Biochemist: The binder covers a mostly loop-built surface on a bacterial thioredoxin-dependent peroxiredoxin.

The target sequence is MARGTRGIGAGDTAPDFTLPDQSGNRVRLRDRLGERVVVLYFYPKDDTPGCTAEACAFRDSHEVFAEAGAEVIGISSDSVDRHAAFAGRHELPFTLLSDKGGAVRKDYGVPSVLGLLPGRVTYVIDRQGTVRHVFNSMTVIDKHVKEALSVVRDLAAVED

The starting minibinder is MSKEELFQMFARMLDSEIKKHGKEAAMKYVKKQMREYLKDEPNKNLLKEFLFLLDEYQYYYYGQ

Predicted complex (target, then binder):
């Protein structure tokens, strides 16, 4: 590891986990990677303006991600029930995972922002479990989606 | 003062103002204080970042 624990970066193995989705189903990362590339995005909390904009942007590109062989998964420390309400209000077609206590966020080394908020970080994880892309920005919402899609398309082109 | 310490100062100000005057008035007041404090700041993106983060902070801790 470069210079101690700085968080998961490109080239690293994505830490595995099993967490409940908004329907209460247990989702294991490695099981999903067996089928598709995963775009895993960490965000602070359901229903904040930034988190809503990010979820809606991923929703609006959902078909394009699916066509490119990728599954979008959002993750925060909100409860299963809060995720269900958030997904219903915004018609989110993808999985939201409840990381109560933030253990998975810590395993990925997602930094806090200004000591006050959980960070906003997007990972693209290939089917072998290798992180191919990391984008960390609290404020540049659309870039989380645009860069992830570019990487997913590059991965799909190579596999063809 | 670090960027972290500076934002935390505004967050504490917001907490205090919410108790006194309610969320809407407190947000107006703290945003005004941020604009005045940072009006001569060479990094023009810092104010934009702080205003965005204050909104996220308010929603994260106080809801809506």
């Amino acid at each position: 590891m470069a210079r101690g624990t700085r968080g998961i970066g490109a080239g690293d193995t994505a830490p595995d986990f099993t967490l409940p989705d908004q329907s209460g189903n247990r989702v294991r990362l490695r099981d999903r990677l067996g089928e598709r590339v995963v775009v895993l995005y960490f965000y602070p909390k359901d229903d904040t303006p930034g988190c809503t904009a990010e979820a809606c942007a991923f929703r609006d590109s959902h078909e394009v991600f699916a066509e490119a062989g990728a599954e979008v998964i959002g993750i925060s420390s909100d409860s299963v029930d809060r995720h269900a309400a958030f997904a219903g209000r915004h018609e989110l077609p993808f999985t939201l995972l409840s990381d109560k206590g933030g253990a998975v966020r810590k395993d990925y080394g997602v930094p806090s922002v200004l000591g006050l908020l959980p960070g906003r970080v997007t990972y693209v994880i290939d089917r072998q479990g290798t992180v191919r892309h990391v984008f960390n920005s609290m404020t540049v919402i659309d870039k989380h989606v645009k860069e992830a899609l570019s990487v997913v398309r590059d991965l799909a082109a190579v596999e063809d | 003062m670090s960027k972290e310490e500076l934002f935390q100062m505004f967050a504490r100000m917001l907490d205090s103002e919410i108790k006194k005057h309610g969320k809407e008035a407190a947000m107006k007041y703290v945003k005004k204080q941020m604009r005045e404090y940072l009006k001569d700041e060479p990094n023009k993106n810092l104010l934009k970042e702080f205003l965005f983060l204050l909104d996220e902070y308010q929603y994260y801790y106080y809801g809506q």

How do they meet?

Structural biologist: The binder's first helix lies against target L114 and L116. Its third helix reaches the target's P44–G50 stretch, L114, L116–P118, R120, M138 and T139. All the structures here are models, and the binding outcomes are predictions drawn from them, not measurements.

Biochemist: The first candidate is D55T, in the binder's third helix, where the aspartate has no steady target contact. Does it weaken the interaction?

Structural biologist: No, the predicted interaction tightens. T55 packs against target P49, whose nonpolar ring probably suits threonine's methyl group better than a carboxylate. This becomes the working design.

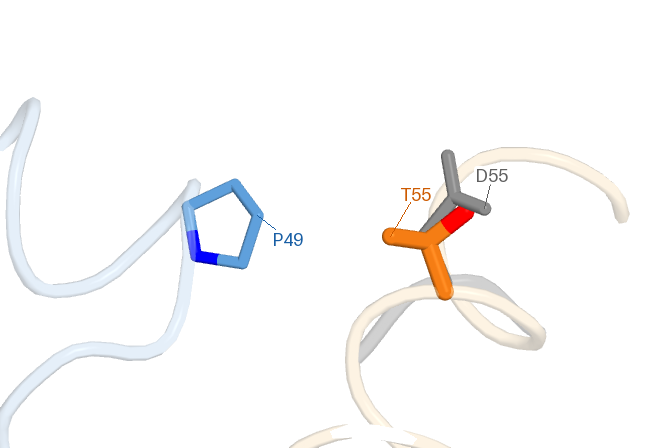
D55T beside target P49, with the old side chain gray, the new one orange and target residues blue. In every panel, a dashed line is a polar contact in that particular model; only those that persist from model to model count as bonds in the text.

Biochemist: Binder E4, in the first helix, rests against target L114. What verdict would you give E4K?

Structural biologist: Favourable; predicted binding goes up, and we keep it. K4 still meets L114, while binder L53 loses touch with that leucine. No salt bridge appears, so the contacts leave the gain unexplained.

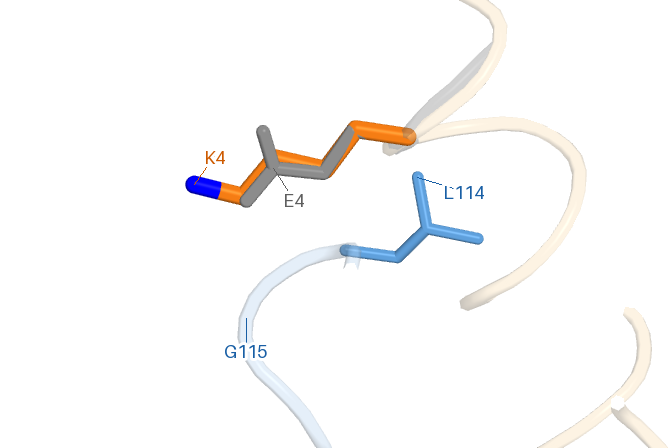
E4K with target L114 and G115.

Biochemist: Further along that helix, A11 only grazes target L116. Is A11W a stronger binder than the working design?

Structural biologist: No, it is predicted to be far weaker. The model cannot place this variant with confidence, so its contacts are unknown. There may be too little room for an indole ring.

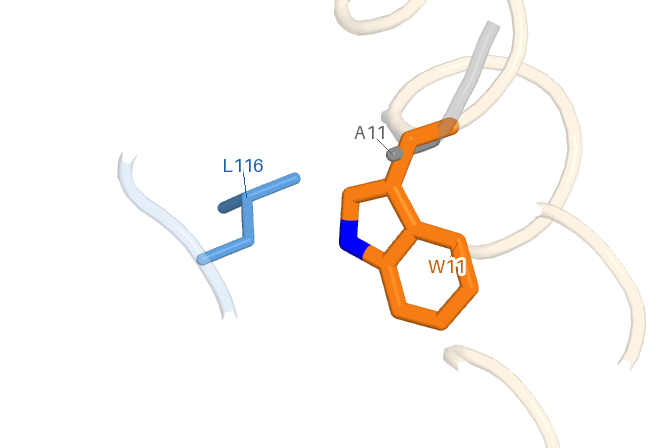
A11W beside target L116.

Biochemist: Binder L53, in the third helix, now packs against target M138. Does L53Y weaken the interaction?

Structural biologist: Yes, in the prediction it does, even though the tyrosine reaches target V113, L114, M138 and T139. A large ring with a polar tip may fit this mostly nonpolar patch awkwardly.

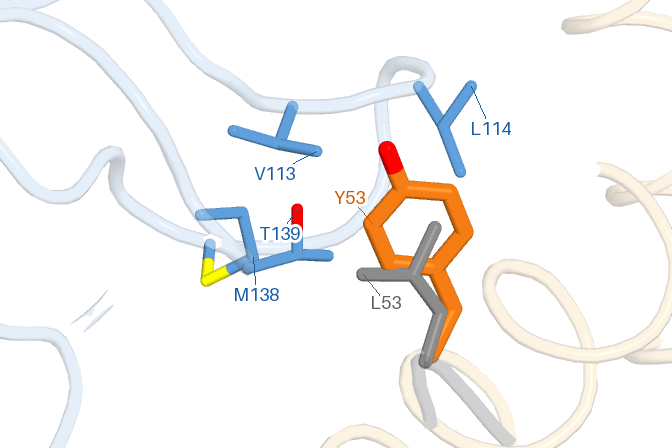
L53Y among target V113, L114, M138 and T139.

Biochemist: Back at binder K4, which lies against target L114, how would you judge K4I?

Structural biologist: Unfavourable; modelled binding goes down. Isoleucine keeps the L114 contact, so a hydrophobic neighbour for that leucine is apparently not enough. Lysine's flexibility or charge may matter.

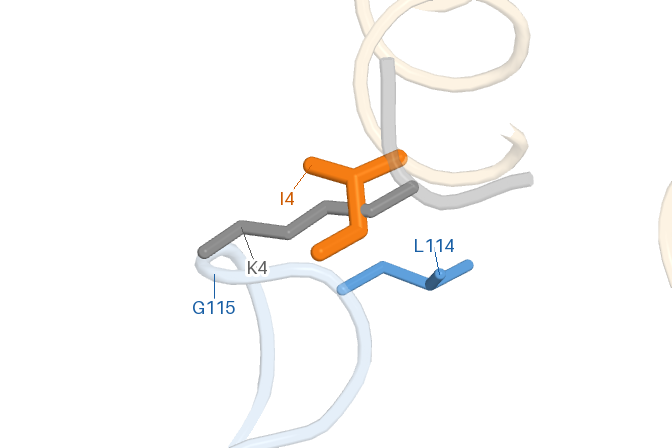
K4I with target L114 and G115.

Biochemist: Its neighbour K3 just brushes target L114. Is K3D stronger than the working design?

Structural biologist: No, weaker by prediction. D3 has no steady target contact, perhaps because aspartate lacks the carbon chain that lets lysine reach the leucine.

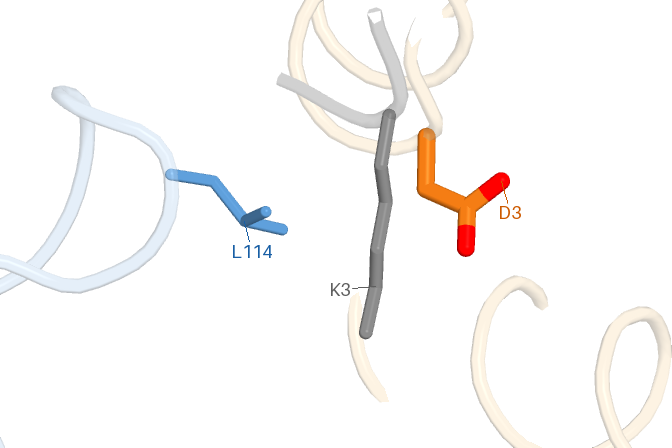
K3D near target L114.

Biochemist: K4F puts an aromatic ring where the lysine meets target L114. Does that weaken the interaction?

Structural biologist: Yes, the predicted loss is large. F4 touches both L114 and G115 of the target, but a rigid ring may crowd that loop. Like isoleucine, it also removes the positive charge.

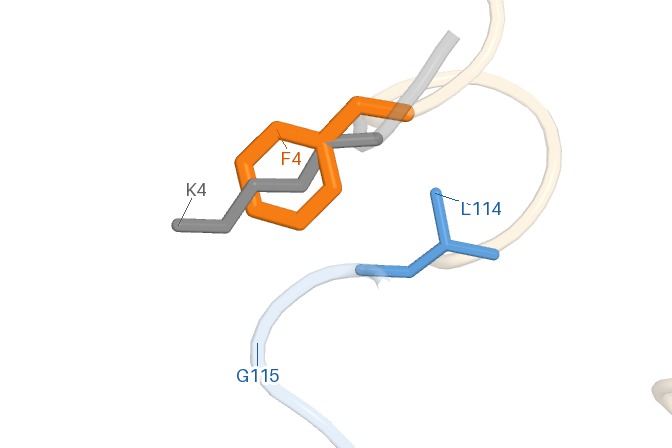
K4F with target L114 and G115.

Biochemist: What is your verdict on L53I, again replacing the leucine that contacts target M138?

Structural biologist: Favourable; computed binding rises. I53 packs against target L114, M138 and T139. Elsewhere, binder K3 settles against L114, and binder F52 leaves target G50. Since tyrosine also reaches those three partners yet fares worse, isoleucine's compact, branched shape is the likely advantage. The working design now carries D55T+E4K+L53I.

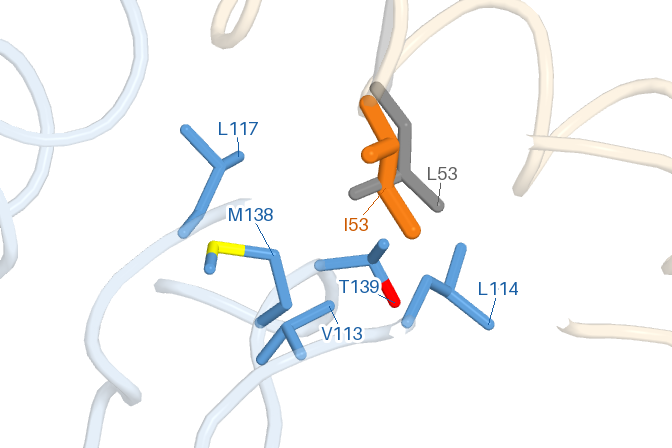
L53I among target V113, L114, L117, M138 and T139.

Biochemist: Binder E49, in the third helix, makes only glancing contact with target T139. Is E49D a stronger binder?

Structural biologist: No, the two are predicted to be about equivalent. D49 packs against T139 and hydrogen-bonds to it, and binder F52 regains target G50. The new bond may merely replace one to water. We keep E49.

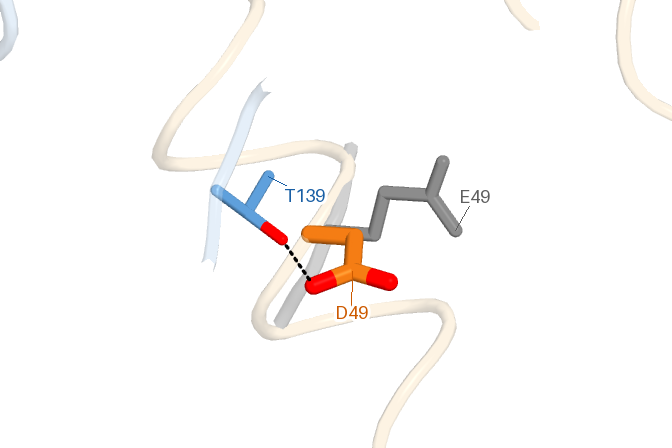
E49D beside target T139.

Biochemist: Does K4D, trading the lysine against target L114 for a short acid, weaken the interaction?

Structural biologist: Yes, the modelled interaction weakens, although D4 still touches L114 and binder F52 picks up target G50. Lysine outperforms both acids and both hydrophobic residues here, suggesting that a long, positive side chain suits the position, though no charged partner is evident.

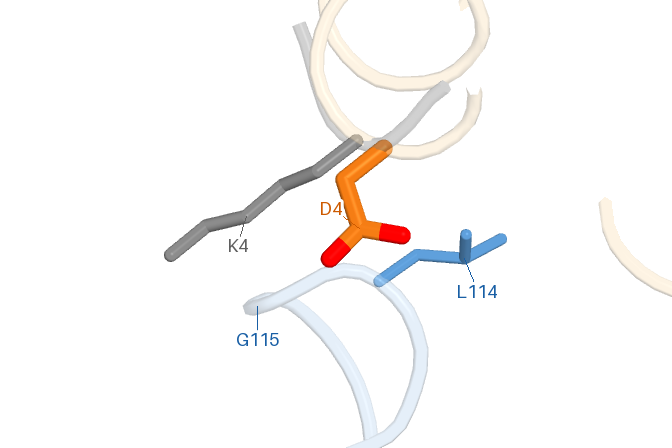
K4D with target L114 and G115.

Biochemist: How would you rate A11R, at the alanine that skims target L116?

Structural biologist: Unfavourable; predicted binding falls. R11 packs against L116, but binder K3 loses target L114. Together with the tryptophan result, this suggests the position needs to stay small, with flexible arginine easier to accommodate than a rigid ring.

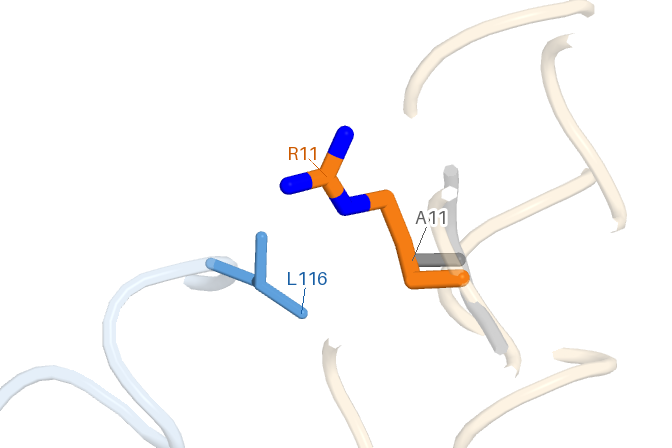
A11R beside target L116.

Biochemist: Binder E56, in the third helix, hydrogen-bonds to target T48 and the G50 backbone, and forms a salt bridge with target R120. Is E56V stronger than the working design?

Structural biologist: No, it is computed to be far weaker. Valine packs against target P44 and L117 but makes none of those polar bonds, which probably explains the drop. Other contacts shift too: binder Q8 loses its hydrogen bond to the L114 backbone, I53 leaves M138, F52 trades target I141 for G50, and binder Y57 gains L117.

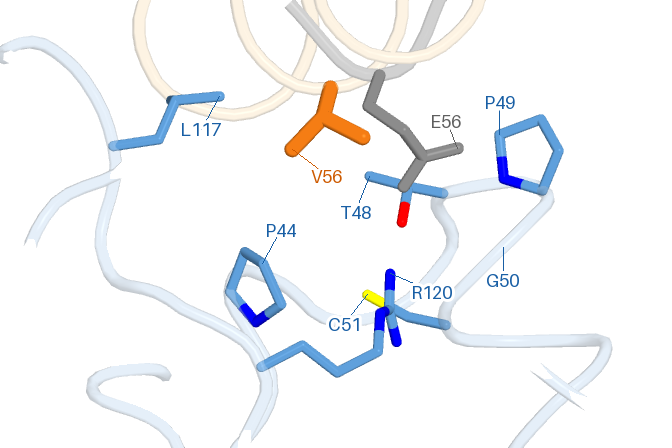
E56V among target P44, T48, P49, G50, C51, L117 and R120.

Biochemist: A25, in the binder's second helix, has no steady contact with the target. Does A25E weaken the interaction?

Structural biologist: No, the predicted interaction is essentially unaffected. The glutamate also stays clear of the target, which likely makes its charge unimportant. The alanine stays.

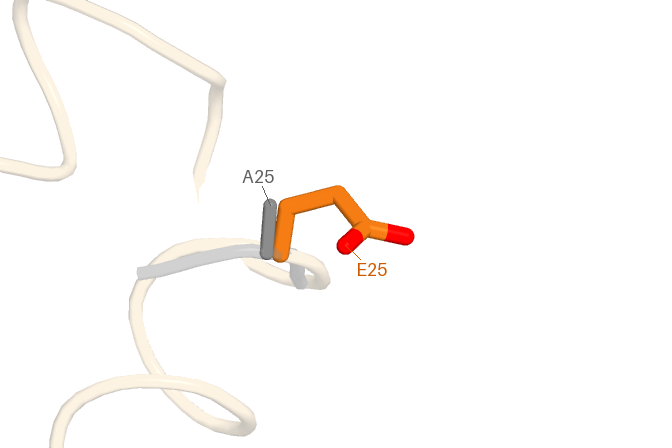
A25E, with no target residue close enough to draw.

Biochemist: Binder Y60, in the third helix, packs against target P44, K45, L117 and P118, with a backbone hydrogen bond to K45. What verdict would you give Y60R?

Structural biologist: Strongly unfavourable; predicted binding drops a long way. Arginine still touches K45, L117 and P118, but hydrogen-bonds to the P44 backbone in place of the K45 bond. Binder I53 loses T139, while F52 gains G50. A flexible, charged chain is probably a poor substitute for a flat ring between prolines and a leucine.

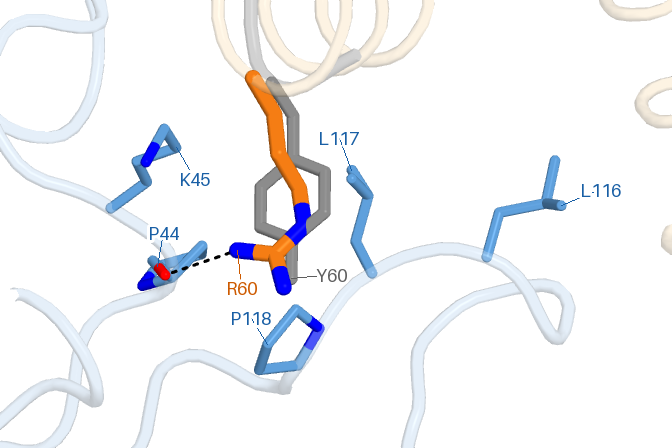
Y60R among target P44, K45, L116, L117 and P118.

Biochemist: Y60W offers the tyrosine's four partners a different aromatic ring. Is that variant stronger?

Structural biologist: No, far weaker in the model. Tryptophan packs against all four, and binder F52 gains G50, but the backbone hydrogen bond to target K45 is gone. Both replacements lose that bond, so tyrosine's particular size and shape may be what seats the helix here.

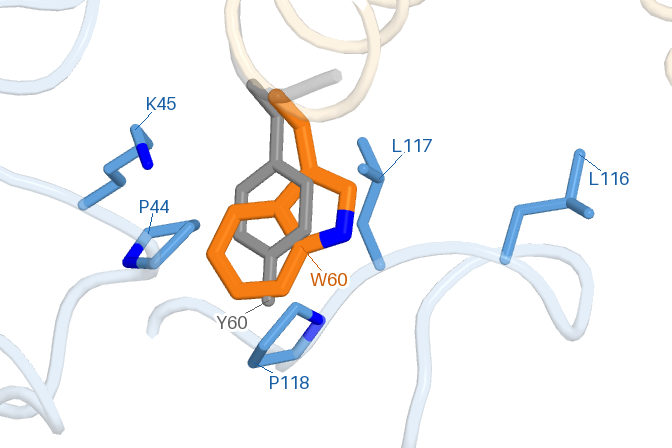
Y60W among target P44, K45, L116, L117 and P118.

Biochemist: E56Q keeps the shape, without the charge, of the glutamate that bonds to target T48, G50 and R120. Does it weaken the interaction?

Structural biologist: Yes, it is predicted to, though less than valine does. Q56 hydrogen-bonds to T48 and R120 and packs against L117. The salt bridge and the G50 bond disappear, and binder T55 leaves target P49. A neutral amide seems to do only part of the carboxylate's job.

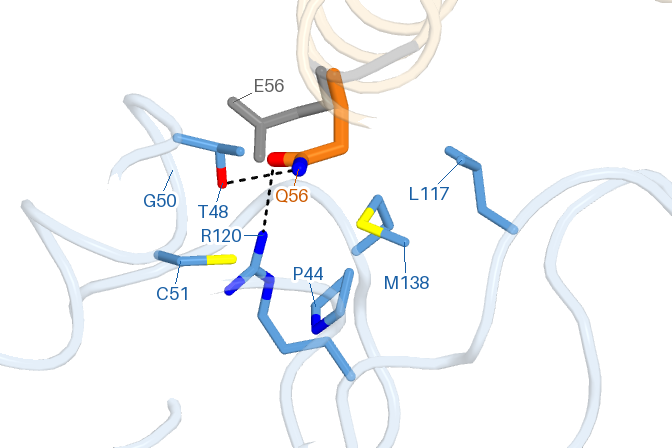
E56Q among target P44, T48, G50, C51, L117, R120 and M138.

Biochemist: Binder L51 lies in the third helix without any steady target contact. How do you judge L51E?

Structural biologist: Neutral; predicted binding is flat. E51 finds no lasting partner on the target either, so this position seems to contribute little to the interface. The working design keeps its leucine.

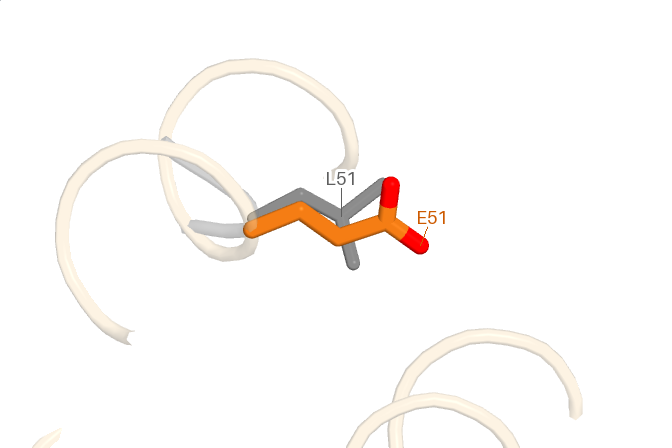
L51E, with no target residue near enough to show.

Biochemist: On the same helix, Y59 rests against target T48 and P49. Is Y59R stronger than the working design?

Structural biologist: No, it is expected to be weaker. Arginine keeps both contacts and adds a hydrogen bond to the backbone of target D47. That bond probably cannot make up for losing a broad aromatic face against the proline.

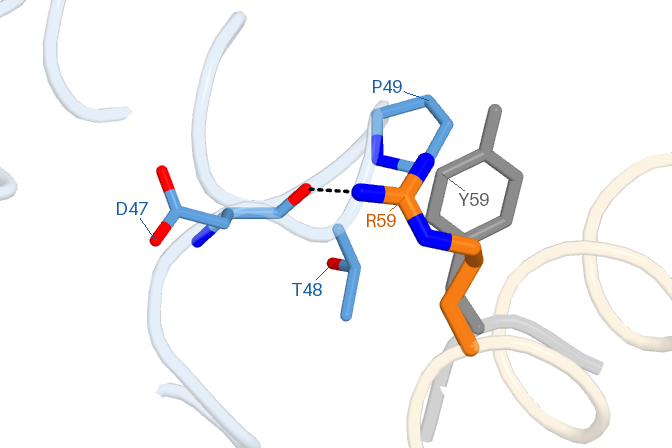
Y59R with target D47, T48 and P49.

Biochemist: Does E56Y, replacing the glutamate held by target T48, G50 and R120, weaken the interaction?

Structural biologist: Yes, and by a large predicted margin. Tyrosine packs against target P44, T48, L117 and M138 but makes none of glutamate's polar bonds. Binder F52 loses I141, and I53 loses M138 and T139, suggesting that the bulky ring also disturbs the helix's fit.

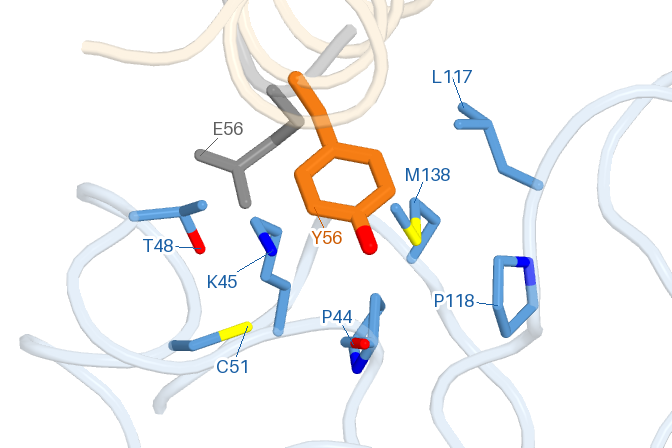
E56Y among target P44, K45, T48, C51, L117, P118 and M138.

Biochemist: Which design comes out best overall?

Structural biologist: The one carrying E4K+L53I+D55T. It is predicted to bind far better than the starting design, and its interface is modelled with confidence.

Its sequence is MSKKELFQMFARMLDSEIKKHGKEAAMKYVKKQMREYLKDEPNKNLLKEFLFILTEYQYYYYGQ

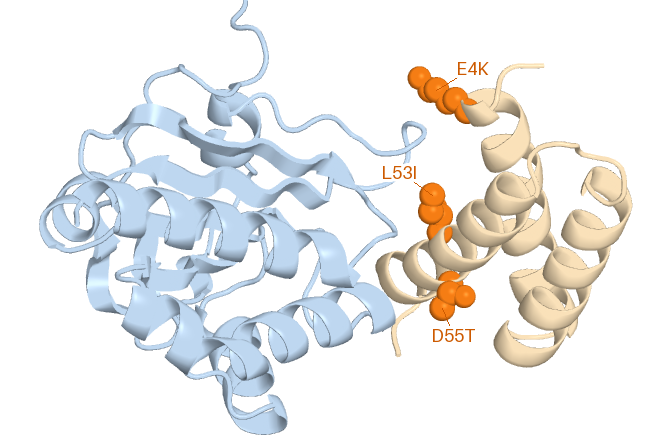
The final complex, with the target pale blue, the binder pale orange and the side chains that differ from the start as orange spheres.

Biochemist: So what does this target want from a binder?

Structural biologist: The predictions favour two anchors on the third helix: glutamate at 56, for target T48, G50 and R120, and tyrosine at 60, for target P44, K45, L117 and P118. Around them, they favour threonine at 55 and tyrosine at 59 against target P49, and compact isoleucine at 53 against target L114, M138 and T139. On the first helix, they prefer lysines at 3 and 4 beside L114, and a small alanine at 11.

Binder F7, Q8, Y57 and Y61 also hold the target's L114–L116 loop, and F52 covers M138, T139 and I141, but no candidate tests them. Positions 25, 49 and 51 tolerate the acidic substitutions tried.

The models argue against replacing either anchor, adding bulk at 11 or 53, putting arginine at 59 or aspartate at 3, and using acidic or hydrophobic residues at 4. Extra contacts alone are a poor guide, because several substitutions touch more of this target and are still predicted to bind less well.